User: A single phenylalanine sits among the arginines and serines of this site on a winged helix-turn-helix transcriptional regulator from Salinigranum. How are binders against it judged?

Target: MTLDTDQQAAWHDLADVLGAKYAPHVLFALDADDRRFSNLRRELDVTSSTLSRRLDALSCRGLVSRRVAATSPPTTWYTLTDAGRDVVAALSTIDDRARVVPCGDGTCAHLSSPASLDCCD

Starting minibinder, 93 residues: MSKFIKKQIEEFAKQLGFSPSDLKIIESPDASAIQLKSENGYLEFTIDNDGEILEFFANYGAFDDEQIEFIDKFLDKLSNAEVEEEYEKLKSQ

This is the structural model for those sequences.
Amino acid sequence: MTLDTDQQAAWHDLADVLGAKYAPHVLFALDADDRRFSNLRRELDVTSSTLSRRLDALSCRGLVSRRVAATSPPTTWYTLTDAGRDVVAALSTIDDRARVVPCGDGTCAHLSSPASLDCCD
Amino acid sequence: MSKFIKKQIEEFAKQLGFSPSDLKIIESPDASAIQLKSENGYLEFTIDNDGEILEFFANYGAFDDEQIEFIDKFLDKLSNAEVEEEYEKLKSQ
């Protein structure tokens, strides 16, 4: 399949969002259940600023929805949108069986010397 | 929330350049909300009684990278504040 100009732009935007550290991890966590900020922070072992930025970016791009419950103090819940669920479904077809070759033990065939350390430094 | 933790929050706010009037602490039985709001920056977080960060939000464009790192380090420090408070009590014996 050949991508036209509009499709190329759409893929660049999606790659930017999904390529941010923890972005796919947040999406997968939300596929399992709606989550509060603290749930995600603990599950992903990520800094507060990083998680908050990922959630803002995913929400801005329409993959995640944020709702605020009327509690004291207010409670924020995150959910996948329909688009977010579609993205997770596509990512799930990759799963652990579609593997990138690991670095670090001589698996990078383009190195001319023993890659006892790794090729991806 | 303990006086030790409140003092830590007040020093945090001062080091970020907020005045005492920019800081608002709203305590509830199970959690406390901390709001820092000035014309140049906004930051809000909620902690439970154990220091767990329940909510966090900021207008990130108002903070540079060093300030963001400082914020993250402080929030991590709060999750250890009970241990630090106990250590300080032991030192005073």

Advisor: Each candidate is compared with the reference, the best design so far. All structures and outcomes are computed predictions, not measurements.

User: What does A33V/E52D/I53G/L54A do? Binder Glu52 forms a salt bridge with target Arg42, binder Ile53 and Leu54 graze the area around target Phe37, and binder Ala33 has no stable contact.

Advisor: It ranks far lower, with no reliable placement on the target. Trimming three consecutive side chains may loosen the loop, but no replacement is isolated.

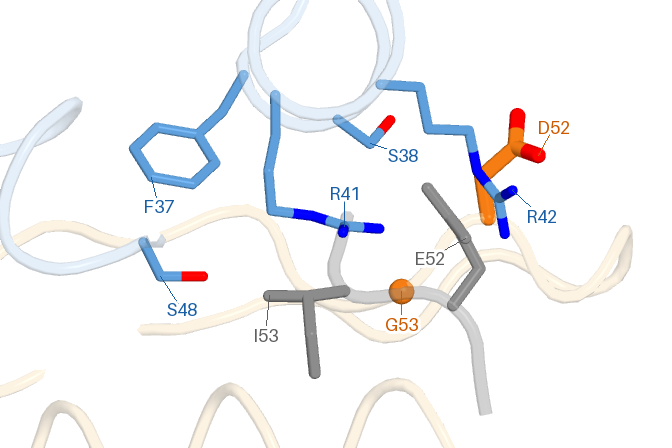
E52D and I53G near target Phe37 and Arg42, with old side chains gray, new ones orange and target residues blue. Dashes in these pictures mark polar contacts in a single prediction; the discussion ignores those that don't recur across predictions.

User: And L54Y alone? That leucine brushes target Arg36, Phe37 and Ser38.

Advisor: The candidate is inferior by the score. Its binding geometry is uncertain; perhaps the ring is too bulky here.

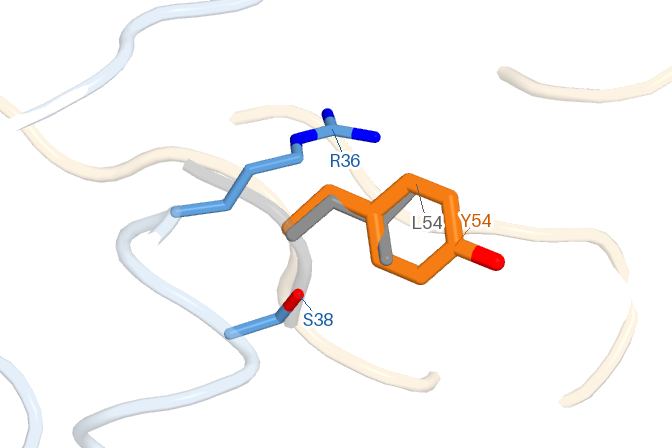
L54Y beside target Arg36 and Ser38.

User: What about E55I/D72A? The glutamate pairs with target Arg36 and hydrogen-bonds to Thr76's backbone; the aspartate touches target Thr47 and hydrogen-bonds to Ser49.

Advisor: This is predicted to be very harmful, and no dependable complex emerges. Both new side chains are nonpolar, so lost polar bonds are a plausible cause.

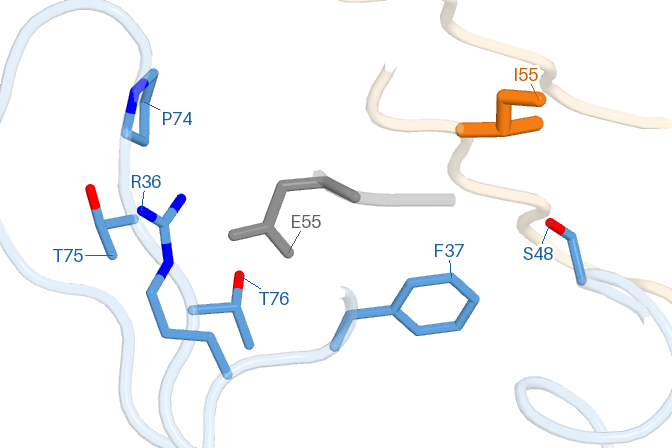
E55I overlaid on the earlier pose, near target Arg36 and Thr76.

User: Does M1P matter? The binder's first residue has no lasting target contact.

Advisor: It ranks about level and is not kept. Proline finds no partner either.

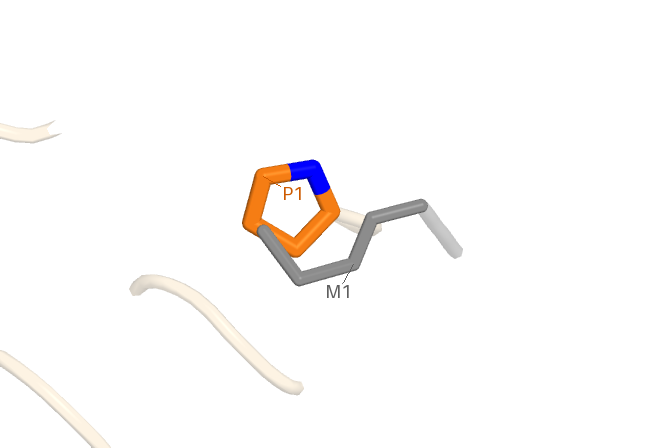
M1P, with no target residue close enough to draw.

User: How does I53Y/L54T/F56S/D72L fare? Alongside positions already discussed, it changes binder Phe56, which rests against target Phe37, Ser48, Ser49 and Ser52.

Advisor: It ranks far lower and cannot be placed with confidence. Losing aromatic packing may contribute, though any of the four replacements could be responsible.

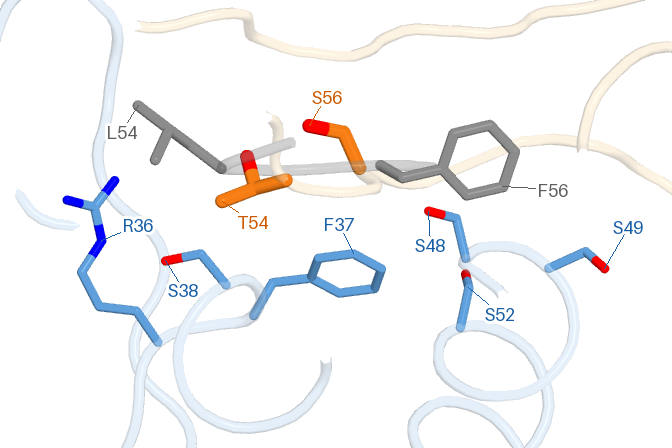
F56S and L54T overlaid on the earlier pose, near target Phe37, Ser38 and Ser49.

User: And E52K/E55W, replacing the partners of target Arg42 and Arg36?

Advisor: By the score it is far inferior, with no trustworthy arrangement. Lysine may repel arginine, and tryptophan cannot form a salt bridge.

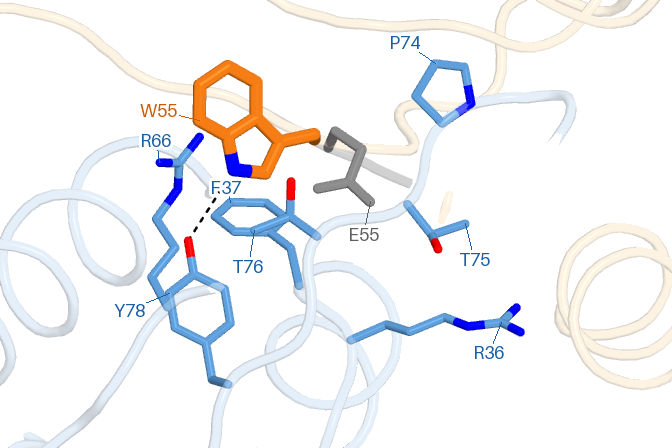
E55W near target Arg36, Thr76 and Tyr78.

User: A33R/E52K/E55P/Y60S changes those glutamates too, plus binder Ala33 and Tyr60. The tyrosine lies against target Ser49, Ser52 and Arg53, hydrogen-bonding to Ser52. What happens?

Advisor: The set is predicted to be very harmful. No clear pose results, so lost charge pairing and ring packing are only possible explanations.

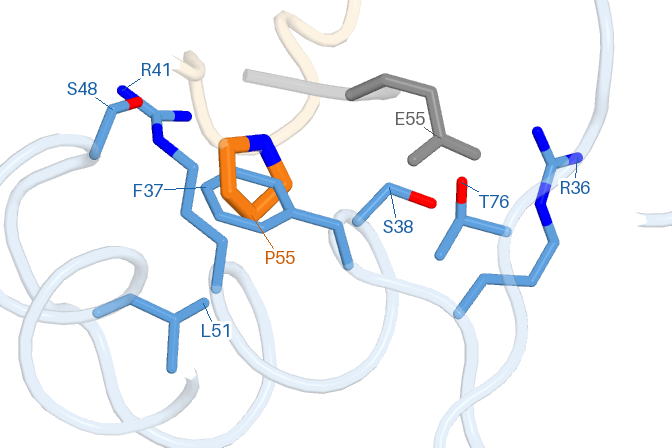
E55P overlaid on the earlier pose, near target Arg36 and Thr76.

User: What of K91A, on the binder's second helix, with no steady partner on the target?

Advisor: It is predicted to be harmless, but is not adopted. Alanine likewise stays out of the interface.

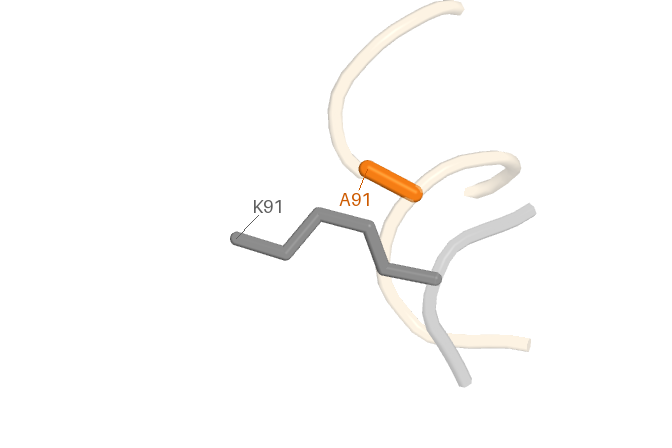
K91A, with no target residue within drawing range.

User: And E52Y/I53L/L54E/E55R, in the loop facing target Arg36, Phe37, Ser38 and Arg42?

Advisor: This candidate ranks far below the reference, without a reliable pose. Both salt-bridging acids disappear, and the new arginine may repel target Arg36.

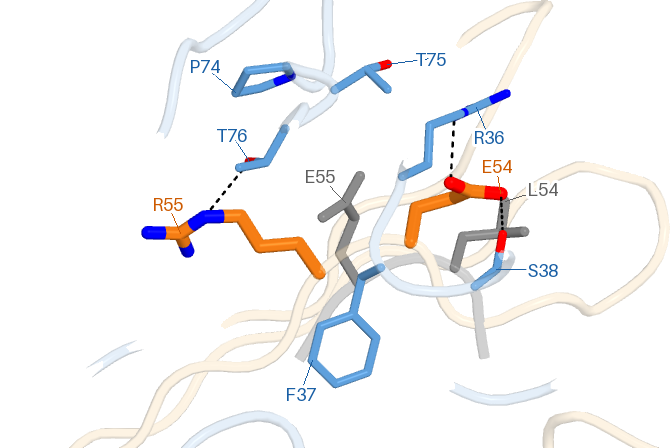
L54E and E55R near target Arg36, Ser38 and Thr76.

User: What about S28Y/E55D? The serine skims target Ser72 and Pro73; the glutamate engages target Arg36 and Thr76.

Advisor: It ranks higher and becomes the reference. Binder Tyr28 packs against target Ser72 and Pro73, while binder Asp55 keeps the salt bridge but releases target Thr76. Binder Thr46 also meets target Pro73, and binder Asp72 hydrogen-bonds to target Thr47. Aromatic rings pack well on proline, which may explain the gain, though neither replacement is tested alone.

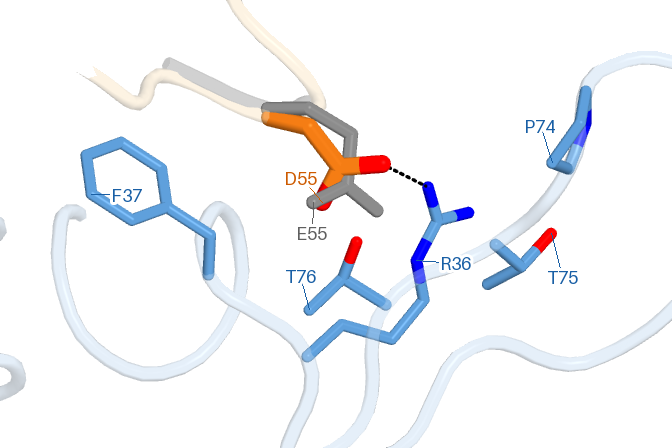
E55D near target Arg36 and Thr76.

User: How about I53M/Y60F/I68M/L75T? Binder Ile53 and Leu75 graze target Ser48, binder Tyr60 hydrogen-bonds to target Ser52, and binder Ile68 leans on target Arg53.

Advisor: The ranking hardly moves, so the reference stays. Binder Met53 packs against target Arg41, binder Phe60 and Met68 against target Ser49, and binder Phe57 against target Arg66 and Thr76. Binder Thr75 remains peripheral. New packing may offset the lost hydrogen bond.

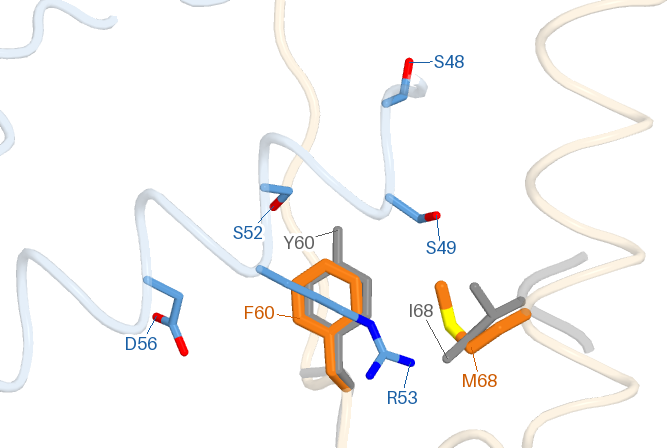
Y60F and I68M near target Ser49, Ser52 and Arg53.

User: And I68Q alone, where isoleucine rests on target Arg53?

Advisor: It is superior by the score and is carried forward. Glutamine hydrogen-bonds to that arginine, suggesting an amide suits its charged tip better than a hydrocarbon does. Binder Glu44, Ile53 and Asp55 gain contacts with target Arg66, Phe37 and Thr76 respectively, while binder Phe56 and Asp72 leave target Ser48 and Thr47.

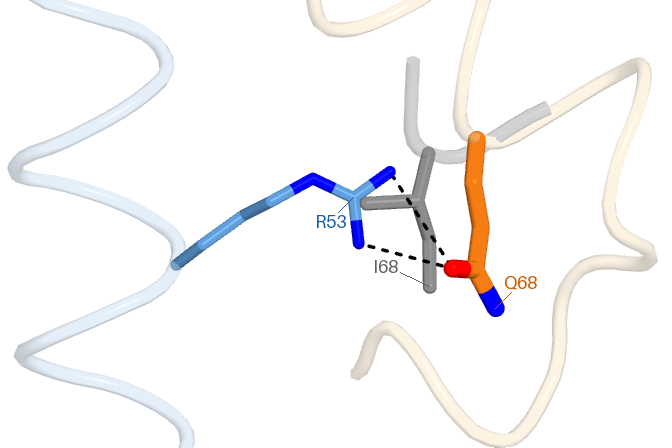
I68Q beside target Arg53, with the old binder overlaid on the new pose.

User: What does Y28E/E44R/L54M/L75I do? In order, the old residues cover target Ser72 and Pro73, pair with Arg66, bond backbone-to-backbone with Ser38, and touch Ser48 and Ser49.

Advisor: It ranks far lower. Binder Glu28, Met54 and Ile75 still touch the same neighbors, but binder Arg44 has no partner and the backbone bond to target Ser38 goes. Binder Asp55 also loses its bridge to target Arg36. These losses probably add up.

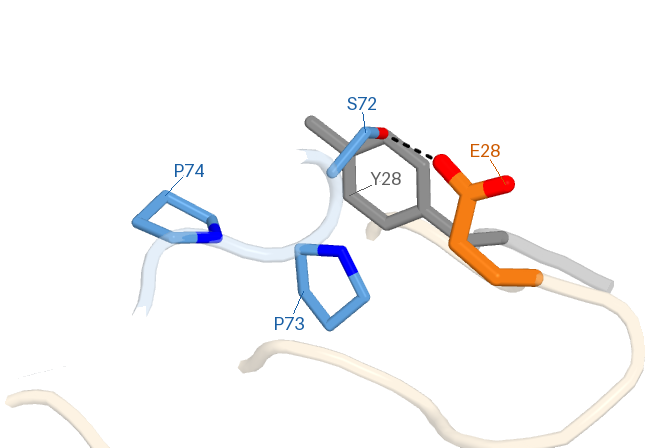
Y28E near target Ser72 and Pro73.

User: And S79R? That serine hydrogen-bonds to target Ser48.

Advisor: It is predicted to be harmless, though not retained. The new arginine sits near target Arg41, a like charge; the contacts do not explain why this is tolerated.

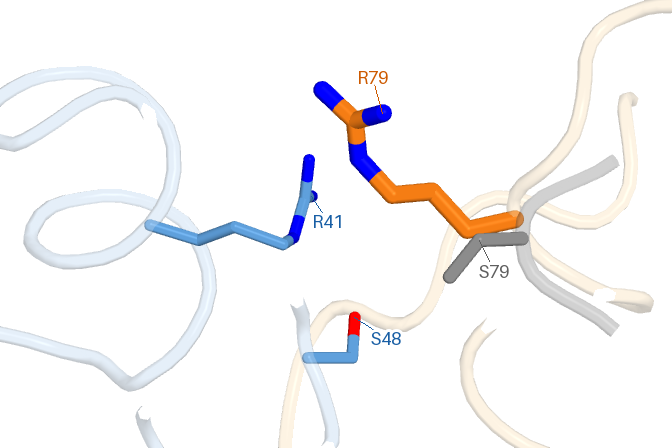
S79R near target Arg41 and Ser48.

User: What about D72L? The aspartate now touches target Ser49 and forms a salt bridge with target Arg53.

Advisor: By the score it is about equal, leaving the reference unchanged. Leucine packs against both residues, perhaps compensating for the bridge.

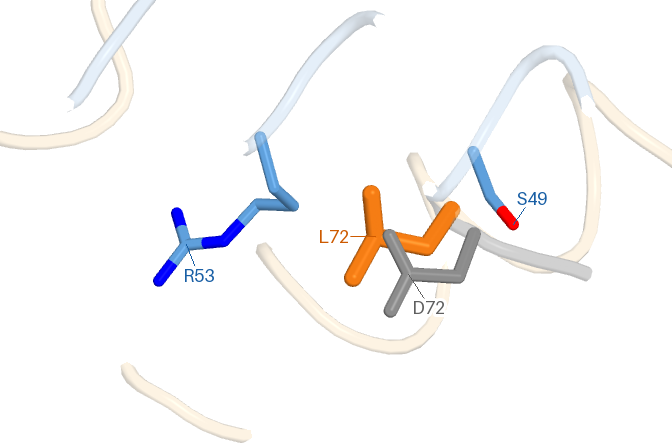
D72L beside target Ser49 and Arg53.

User: How does F57P/S79D/V83A/E85V fare? Binder Phe57 lies against target Arg66, binder Ser79 bonds to target Ser48, and the other two lack stable contacts.

Advisor: The combination is predicted to be helpful and becomes the reference. Binder Asp79 bridges to target Arg41 and hydrogen-bonds to target Ser48's side chain and backbone. The backbones of binder Pro57 and Ala58 bond to target Arg66, and binder Tyr60 and Glu82 engage target Asp56 and Arg41 respectively. These gains seem to outweigh losses at binder Glu44 and Phe56, but no single replacement can be credited.

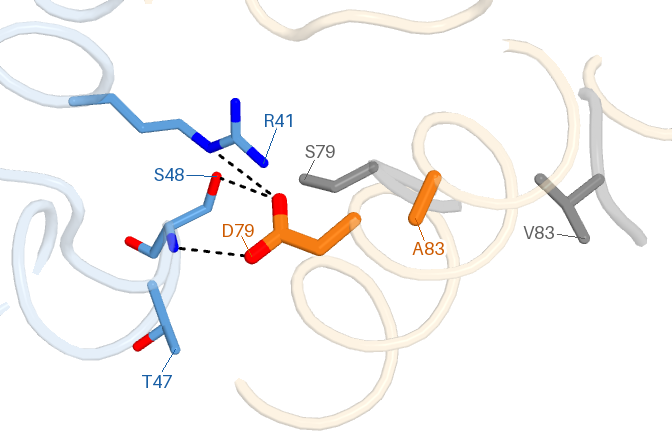
S79D and V83A, with target Arg41, Thr47 and Ser48.

User: And A33V alone? The alanine now brushes target Pro73.

Advisor: It ranks about the same and is not kept. Valine packs against that proline while binder Thr46 loses it, possibly an even trade.

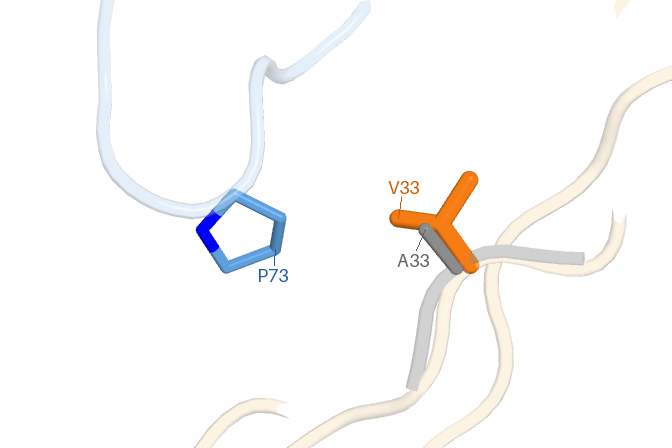
A33V beside target Pro73.

User: What about L54D, where the leucine's backbone bonds to that of target Ser38?

Advisor: The candidate is far inferior by the score. Binder Asp54 pairs with target Arg36, but the backbone bond disappears and binder Asp55 loses its own bridge to that arginine. The adjacent acids may compete, pulling the loop out of position.

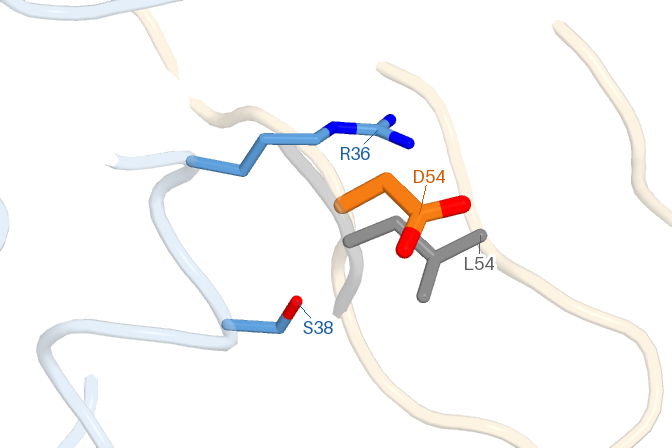
L54D near target Arg36 and Ser38.

User: Which design is best overall?

Advisor: The one carrying S28Y/E55D/F57P/I68Q/S79D/V83A/E85V, which ranks far higher than the start and has a confidently predicted interface.

Its sequence: MSKFIKKQIEEFAKQLGFSPSDLKIIEYPDASAIQLKSENGYLEFTIDNDGEILDFPANYGAFDDEQQEFIDKFLDKLDNAEAEVEYEKLKSQ

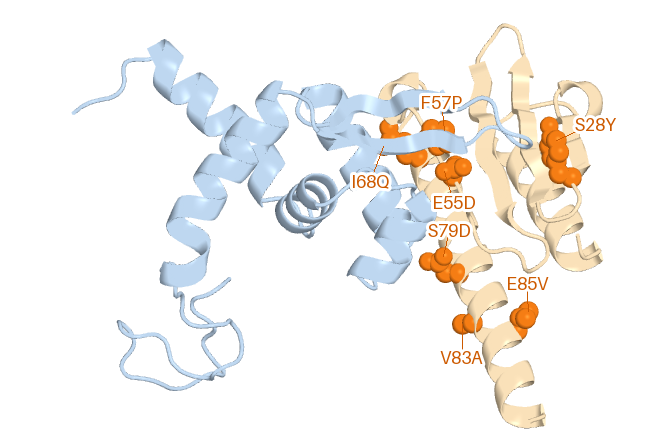
The final complex, with the target pale blue, the binder pale orange and side chains differing from the start as orange spheres.

User: What does this target want from a binder?

Advisor: The predictions favor well-placed partners for its arginines: acids at binder positions 52 and 55 for target Arg42 and Arg36, acids at 79 and 82 for target Arg41, and glutamine at 68 for target Arg53. Only the glutamine's benefit is shown in isolation.

The favored design also sets binder Tyr28 on target Pro73, binder Ile53 and Phe56 on target Phe37, and a ring at binder position 60 against target Ser52 and Arg53. The backbones of binder Leu54 and Pro57 hold target Ser38 and Arg66.

The predictions tolerate leucine at binder position 72 and the changes tried near the chain ends. They disfavor tyrosine or aspartate in place of binder Leu54, and combinations that strip the acids from binder positions 52 and 55.